# Mutating an antibody Fv against proteinase inhibitor I13

The antibody covers a surface of proteinase inhibitor I13, from flowering plants, that is built mostly of loops, with a few helical positions and a little strand. The patch mixes hydrophobic side chains with arginines and acidic residues.

Target: MFFNKQARMSTDCQGKSSWPELVGARGEAAATRIEEENPRVDAIVVVEGRDSVITDFRCDRVWVWVNSNGVVVRRPFIG

Starting Fv: VH: EVQLVQSGAEVKKPGASVKVSCKASGYTLTDLAMHWVRQAPGQGLEWIGYIYPFNGYTTYRRKFQGRVTMTADTSTSTVYMELSSLRSEDTAVYYCAREEPYAPNLAYWGQGTLVTVSS VL: DVQVTQSPSSLSASVGDRVTITCRSSQSNSYFYGNAFQSWYLHKPGKAPQLLIYERGKRASGVPDRFSGSGSGTDFTLTISSLQPEDFATYYCQQALSTPTTFGQGTKVEIK

This is the structural model for those sequences.
């Protein structure tokens, strides 16, 4: 059996963990919906090319990457 | 195992359109972006755009805006890229490539589709 | 769009040589804790590109440890510590910090 360290870390988080349906939405609306669908996370809007983020893994955080127009351009996920 | 299998080579005249397919297997198509990248003879890799098959959201590089359309058919696990108003400089090998689940890198690539635009 | 420039455009080397390729981005990729959406690819004629390095310095699955990546800000480096016959190829850097993602123009590594 092949063991994937990255996959094991992500399976420790509870609730919905990925929001591909929110790519193309407004960042603020996406963050609100993420927190509604998983109340264990803080969804934080960050701007591509402008903002820097902490790269540790956390089960209580979702980075919501938006372009300069505030539109989600990456799949939001716990991490 | 993740596999991306593209449609065969095409020869087109200037002004025509081409539609290249990319059939995915080994994962659920809808969850991850599919990118398209081309390489013209003697040139480097050039990103064209991506599609998120879940909802059909697309982003195209500005030079292709208005000429490229990406679509997905989740029932056949296939992504399409259509390029219209072809010119000789559109002669290239066109690749589909899938994003990784947790990083915006392209680890899985199709075998490439040669599109030749000639009079 | 973020411009990405590689240096050199080509180089000649012998098996066993240490090879260094650099990549410069027109926009800074400053990150806390070393996260950088910068990748390196290997490309041979007739084959699909192959991911070598992602997130600046992480090796993709199955990539030998002679390949290493490093860098920060606008400057990134791919190093091949001891060139092997299968390493003669064209190498591309990619920035994926912002959309659109962009590739460098490529560096062709040829046998001397």
């Amino acid at each position: 059996m092949f063991f994937n360290k990255q996959a094991r870390m992500s399976t420790d988080c509870q609730g919905k963990s990925s929001w591909p349906e929110l790519v193309g939405a407004r960042g603020e609306a996406a963050a609100t919906r993420i927190e509604e669908e998983n109340p264990r996370v803080d969804a934080i809007v960050v701007v591509e090319g402008r903002d820097s983020v902490i790269t540790d893994f956390r089960c209580d955080r979702v980075w919501v990457w938006v372009n300069s127009n505030g539109v989600v351009v990456r799949r939001p996920f716990i991490g | 195992e993740v596999q991306l299998v593209q449609s065969g080579a095409e020869v087109k005249k200037p002004g025509a359109s081409v539609k290249v397919s990319c059939k995915a297997s080994g994962y659920t198509l809808t969850d991850l972006a599919m990118h398209w990248v081309r390489q013209a003879p003697g040139q480097g890799l050039e990103w064209i755009g991506y599609i998120y098959p879940f909802n059909g959201y697309t982003t195209y590089r500005r030079k292709f805006q208005g000429r490229v359309t990406m679509t997905a058919d989740t029932s056949t696990s296939t992504v399409y890229m259509e390029l219209s108003s072809l010119r000789s400089e559109d002669t290239a090998v066109y690749y589909c490539a899938r994003e990784e689940p947790y990083a915006p890198n392209l680890a899985y690539w199709g075998q490439g589709t040669l599109v030749t635009v000639s009079s | 769009d973020v411009q990405v420039t590689q240096s050199p455009s080509s180089l000649s080397a012998s098996v066993g040589d240490r090879v260094t390729i650099t990549c410069r981005s027109s926009q800074s990729n400053s990150y806390f804790y070393g996260n950088a959406f910068q990748s390196w690819y290997l490309h041979k004629p007739g084959k699909a590109p192959q991911l070598l390095i992602y997130e600046r310095g992480k090796r993709a699955s199955g990539v030998p440890d002679r390949f290493s990546g490093s860098g920060s800000g606008t400057d990134f480096t791919l190093t091949i510590s001891s060139l092997q016959p299968e390493d003669f190829a064209t190498y591309y850097c990619q920035q994926a910090l912002s959309t659109p993602t962009t590739f460098g123009q490529g560096t062709k590594v040829e046998i001397k």

Every structure and outcome here reflects how a predictive model sees the interface, and none comes from an experiment. HC and LC mark the binder's heavy and light chains, each numbered sequentially rather than by an antibody scheme. Each variant is made from, and compared with, the best design so far, called the incumbent.

## 1. HC Y102L / LC L97W

With HC Y102L / LC L97W, predicted affinity falls. In the incumbent, HC Y102 rests against target Q6 and F77, and the LC L97 backbone hydrogen-bonds to target R74. The variant has no reliable placement, and either mutation could be responsible.

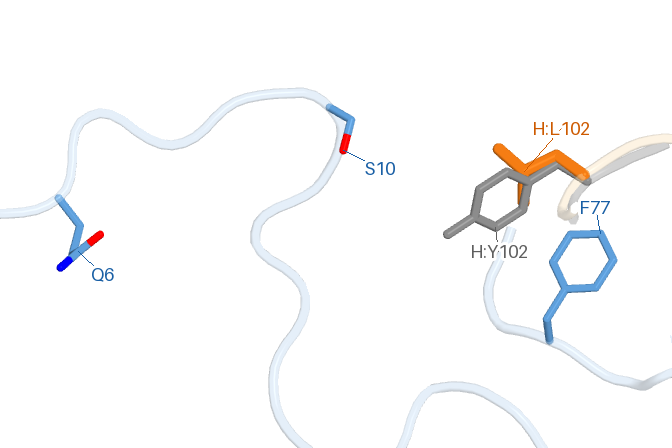
HC Y102L is shown with the old side chain in gray, the new one in orange, and target Q6, S10 and F77 in blue. In every panel, a dashed line is a polar contact in that particular model; the text counts only contacts that most of the models share.

## 2. LC S30L/L97K

LC S30L/L97K is strongly disfavored by the calculation. LC S30 only grazes target S52, while LC L97 bonds to target R74. A lysine near that arginine may be repelled, though the variant's geometry is too uncertain to confirm this.

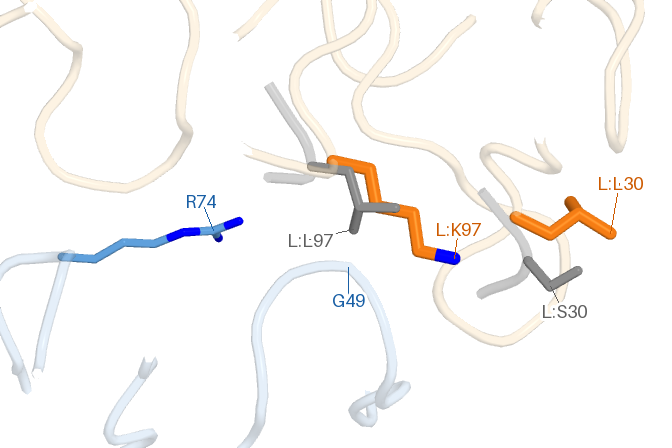
LC L97K and LC S30L appear with target G49 and R74.

## 3. LC T99S

LC T99S weakens the modelled interaction. The threonine hydrogen-bonds to target E48 through both backbone and side chain. Serine keeps a hydroxyl, yet its contacts are unresolved; perhaps the missing methyl helps orient that hydroxyl.

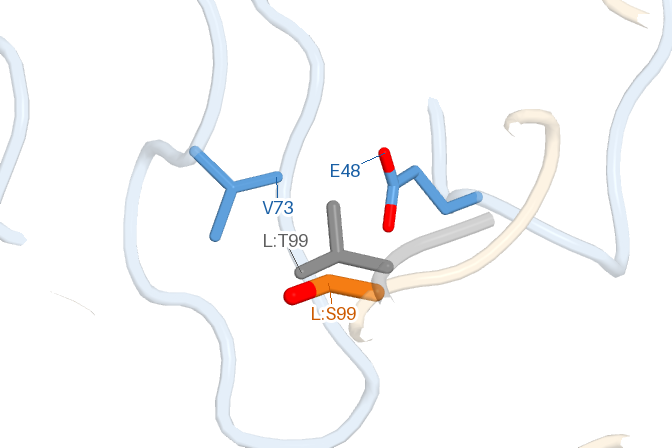
LC T99S is drawn beside target E48 and V73.

## 4. LC F32M/T99N

Predicted affinity falls sharply for LC F32M/T99N. LC F32 has no consistent target partner, so suspicion rests on disturbing the bonds between LC T99 and target E48. The complex is poorly defined, however, and an effect of methionine on loop shape remains possible.

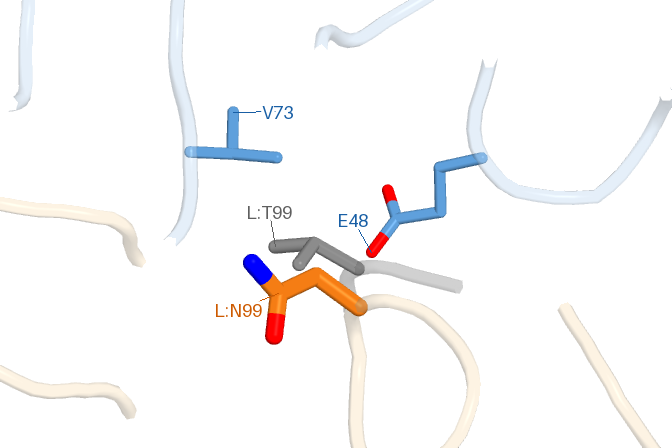
LC T99N is shown with target E48 and V73.

## 5. HC Y52M / LC T99Y

HC Y52M / LC T99Y is predicted to diminish binding greatly. HC Y52 lies against target V23 and R75 and hydrogen-bonds to the R75 backbone. Methionine lacks its ring and hydroxyl, while tyrosine at LC 99 may crowd target E48. No dependable arrangement emerges to separate these effects.

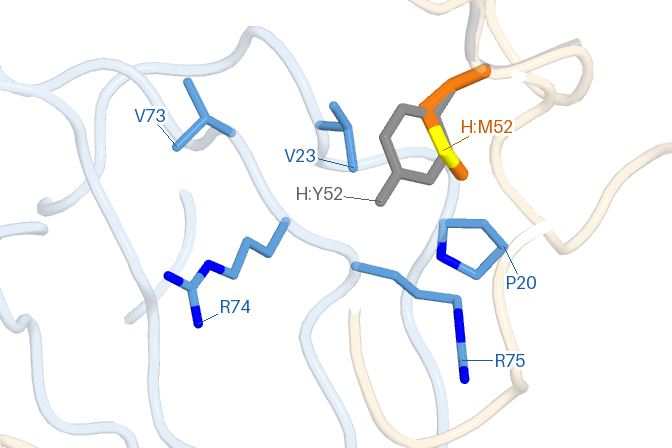
HC Y52M, laid onto the incumbent's pose, appears with target P20, V23, V73, R74 and R75.

## 6. HC D31Y

HC D31Y is predicted to be highly deleterious. The aspartate merely brushes target P20 and R75, and the tyrosine cannot be placed with confidence, so contacts do not explain the result. Losing a negative charge near that arginine is one possibility.

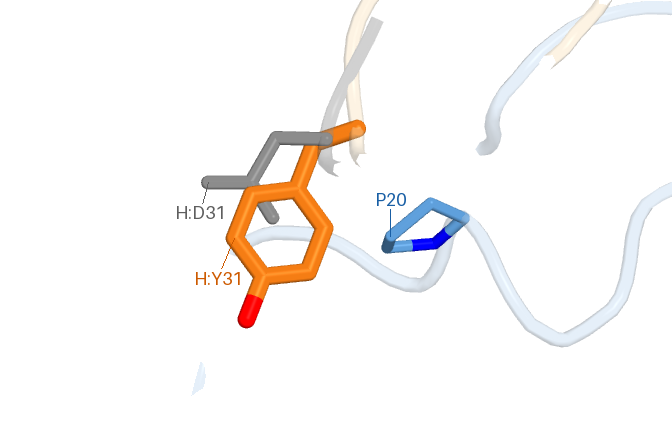
HC D31Y is drawn near target P20.

## 7. HC Y57V

The modelled interaction gets much weaker with HC Y57V. The tyrosine covers target V23, G24 and V71, whereas the variant settles into no clear position. Valine is probably too small to span this patch.

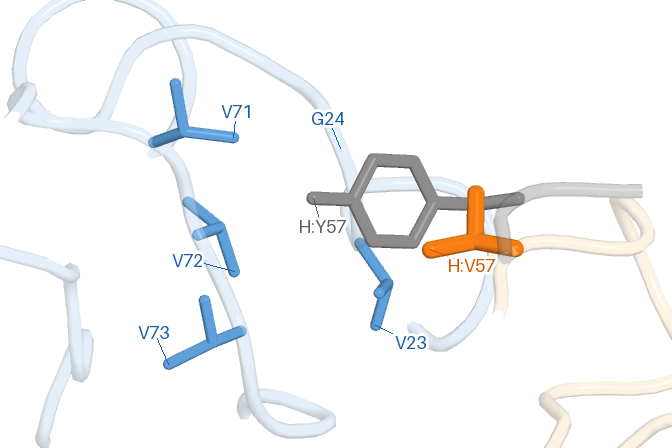
HC Y57V is shown with target V23, G24 and V71 to V73.

## 8. HC Y57L

HC Y57L makes predicted affinity fall steeply. Leucine is larger than valine, yet nothing definite replaces the tyrosine's contacts with target V23, G24 and V71. Hydrophobicity alone seems insufficient; a flat ring may better suit the backbone exposed at a glycine.

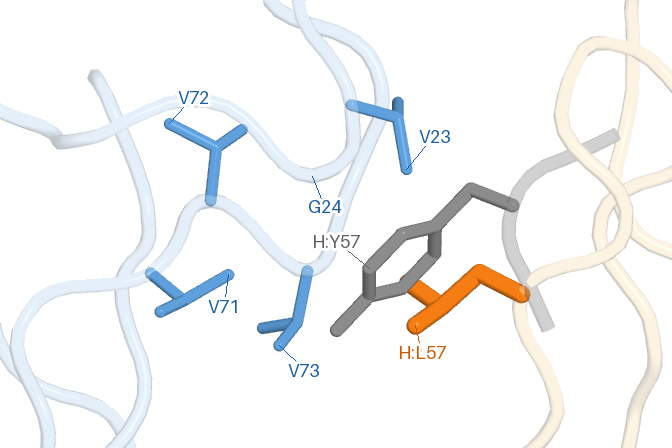
HC Y57L appears beside target V23, G24 and V71 to V73.

## 9. HC Y52P / LC Q27T

The calculation heavily disfavors HC Y52P / LC Q27T. LC Q27 only skims target G49, so the likelier cost is losing the hold of HC Y52 on target V23 and R75. Proline might also distort CDR-H2, but the new structure is uncertain.

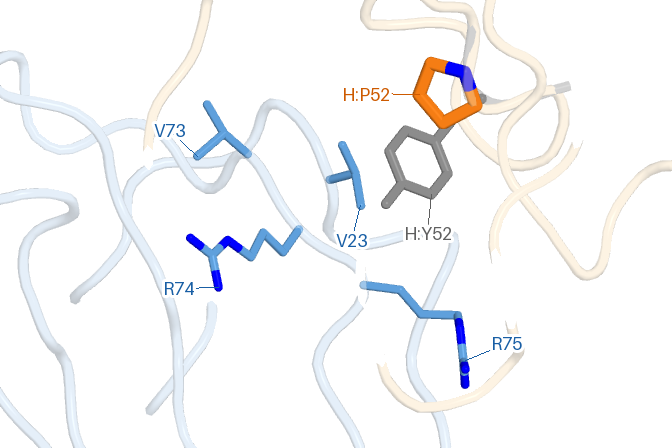
HC Y52P is overlaid on the incumbent's pose, with target V23 and V73 to R75.

## 10. HC Y57V / LC L97Y

HC Y57V / LC L97Y greatly weakens the modelled interaction. It removes the ring over target V23, G24 and V71 and alters a residue bonded to target R74, leaving no trustworthy pose. HC Y57V is already costly alone, and LC L97Y does not rescue it.

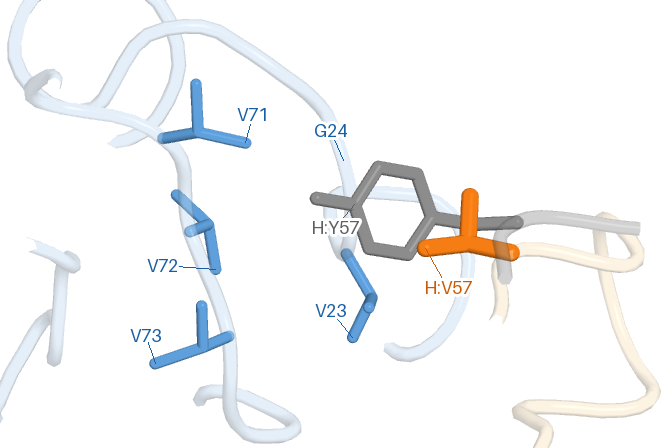
HC Y57V is drawn with target V23, G24 and V71 to V73.

## 11. HC Y57K/P101N

HC Y57K/P101N is predicted to be severely deleterious. Lysine brings a charge to the nonpolar patch around target V23, which could be explanation enough. Whether asparagine preserves the backbone bond from HC 101 to target R75 is unresolved. The starting design remains the incumbent.

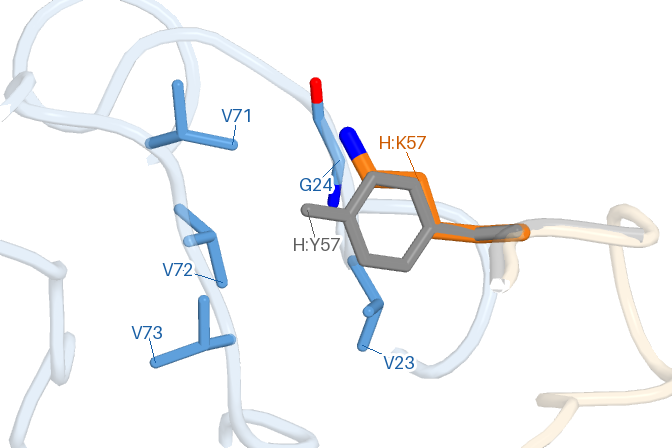
HC Y57K, superimposed on the incumbent's pose, is shown with target V23, G24 and V71 to V73.

## 12. HC P101E / LC S98T

With HC P101E / LC S98T, predicted affinity rises. Glutamate keeps the backbone hydrogen bond to target R75 and adds a side-chain bond to target Q6. LC S98 scarcely reaches target E48 and G49, whereas threonine, with its extra methyl, sits against E48. Either mutation may contribute, and both enter the incumbent.

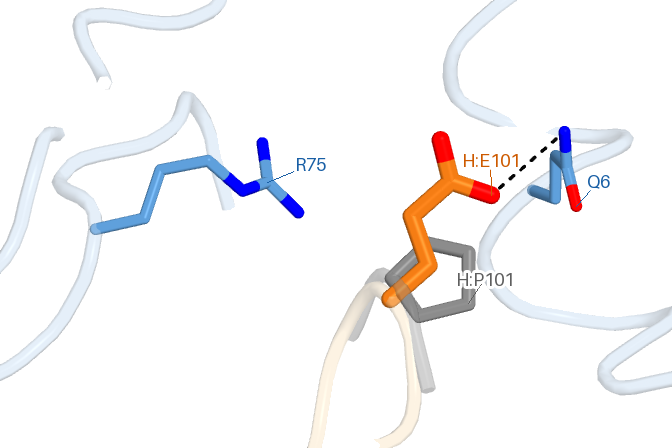
HC P101E appears with target Q6 and R75.

## 13. HC E101W

HC E101W is predicted to boost binding. Tryptophan gives up the bond to target Q6 but leans on target S18 and R75, retaining the backbone bond to R75. A broad ring is a good partner for arginine, which may explain the gain.

Elsewhere, HC N55 gains a hydrogen bond to the target E21 backbone. HC Y52 loses contact with target P20 and recovers the bond to the target R75 backbone seen in the starting design. The variant becomes the incumbent.

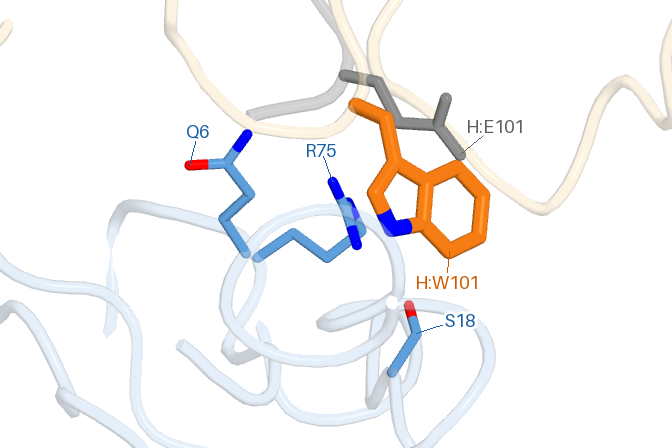
HC E101W is drawn among target Q6, S18 and R75.

## 14. HC F54V / LC A96Y

HC F54V / LC A96Y is favored by the calculation. Valine meets target P20 and E21 as phenylalanine does, suggesting that a ring is dispensable here. LC 96 goes from marginal contact with target R74 to bonding it through the tyrosine's backbone. LC F37 also gains contact with target W65, while LC N35 leaves target T55. Both mutations are kept, with their separate contributions unknown.

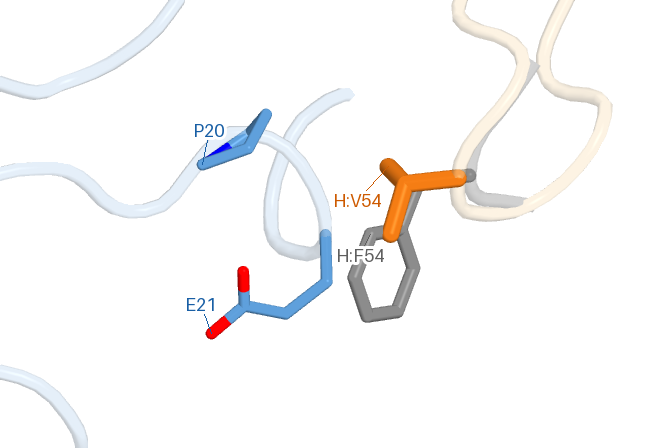
HC F54V is shown beside target P20 and E21.

## 15. HC W101E/P104Y

The modelled interaction gets stronger with HC W101E/P104Y. In the incumbent, HC W101 contacts target Q6, M9, S18 and R75; glutamate retains only the backbone bond to R75. HC 104, previously without a stable partner, now nestles against target W65, R74 and F77 and hydrogen-bonds to the R75 backbone.

Target R75 also gains a salt bridge with HC E99 and a bond to the HC E100 backbone, while HC Y102 bonds to target S17. Since tryptophan outperforms glutamate in variant 13, HC P104Y plausibly drives the gain, though it is never tested alone. Both mutations are carried forward.

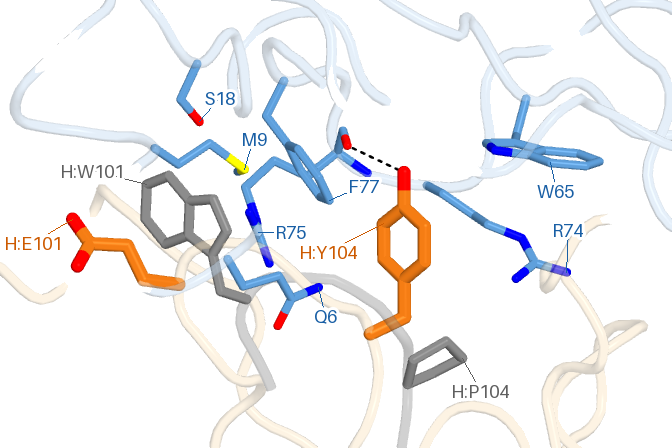
HC W101E/P104Y appears with target Q6, M9, S18, W65, R74, R75 and F77.

## The resulting design

Variant 15 is the best overall, and the calculation favors it far above the start. It carries HC F54V/P101E/P104Y and LC A96Y/S98T, and its interface is confidently predicted.

Final Fv: VH: EVQLVQSGAEVKKPGASVKVSCKASGYTLTDLAMHWVRQAPGQGLEWIGYIYPVNGYTTYRRKFQGRVTMTADTSTSTVYMELSSLRSEDTAVYYCAREEEYAYNLAYWGQGTLVTVSS VL: DVQVTQSPSSLSASVGDRVTITCRSSQSNSYFYGNAFQSWYLHKPGKAPQLLIYERGKRASGVPDRFSGSGSGTDFTLTISSLQPEDFATYYCQQYLTTPTTFGQGTKVEIK

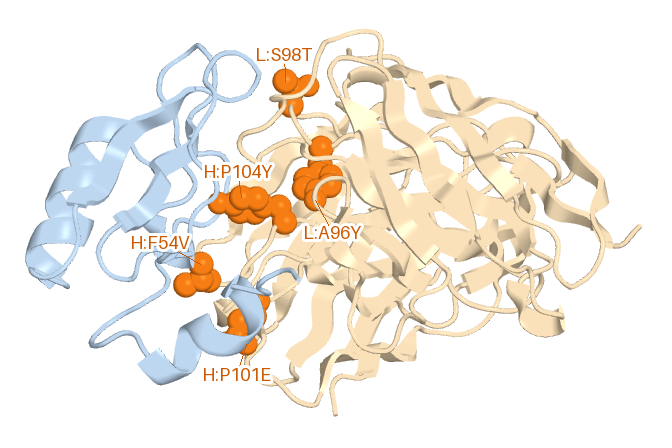
The whole final complex shows the target in pale blue, the binder in pale orange, and side chains that differ from the start as orange spheres.

## What this target wants

The predictions favor a binder that surrounds target R74 and R75. CDR-H3 holds R75 with acidic HC E99 and backbone bonds from HC 100, 101 and 103, while the backbones of LC 96 and 97 hold R74. Aromatic side chains fill in around them: HC Y104 and LC F37 at target W65 and R74, and HC Y102 at target M9, S10 and F77.

In CDR-H2, the favored designs keep tyrosines at HC 52 and 57 over target V23, with HC Y50 and N55 bonding to target backbone. Threonine is preferred at LC 99, facing target E48. There is more latitude at HC 54, where valine suffices, and at HC 101, where glutamate and tryptophan each appear in favored variants.

The predictions argue against aliphatic replacements for HC Y57, serine at LC 99 and tyrosine at HC 31. Replacing HC Y52, HC Y102 or LC L97 also looks risky, although that evidence comes only from paired mutations.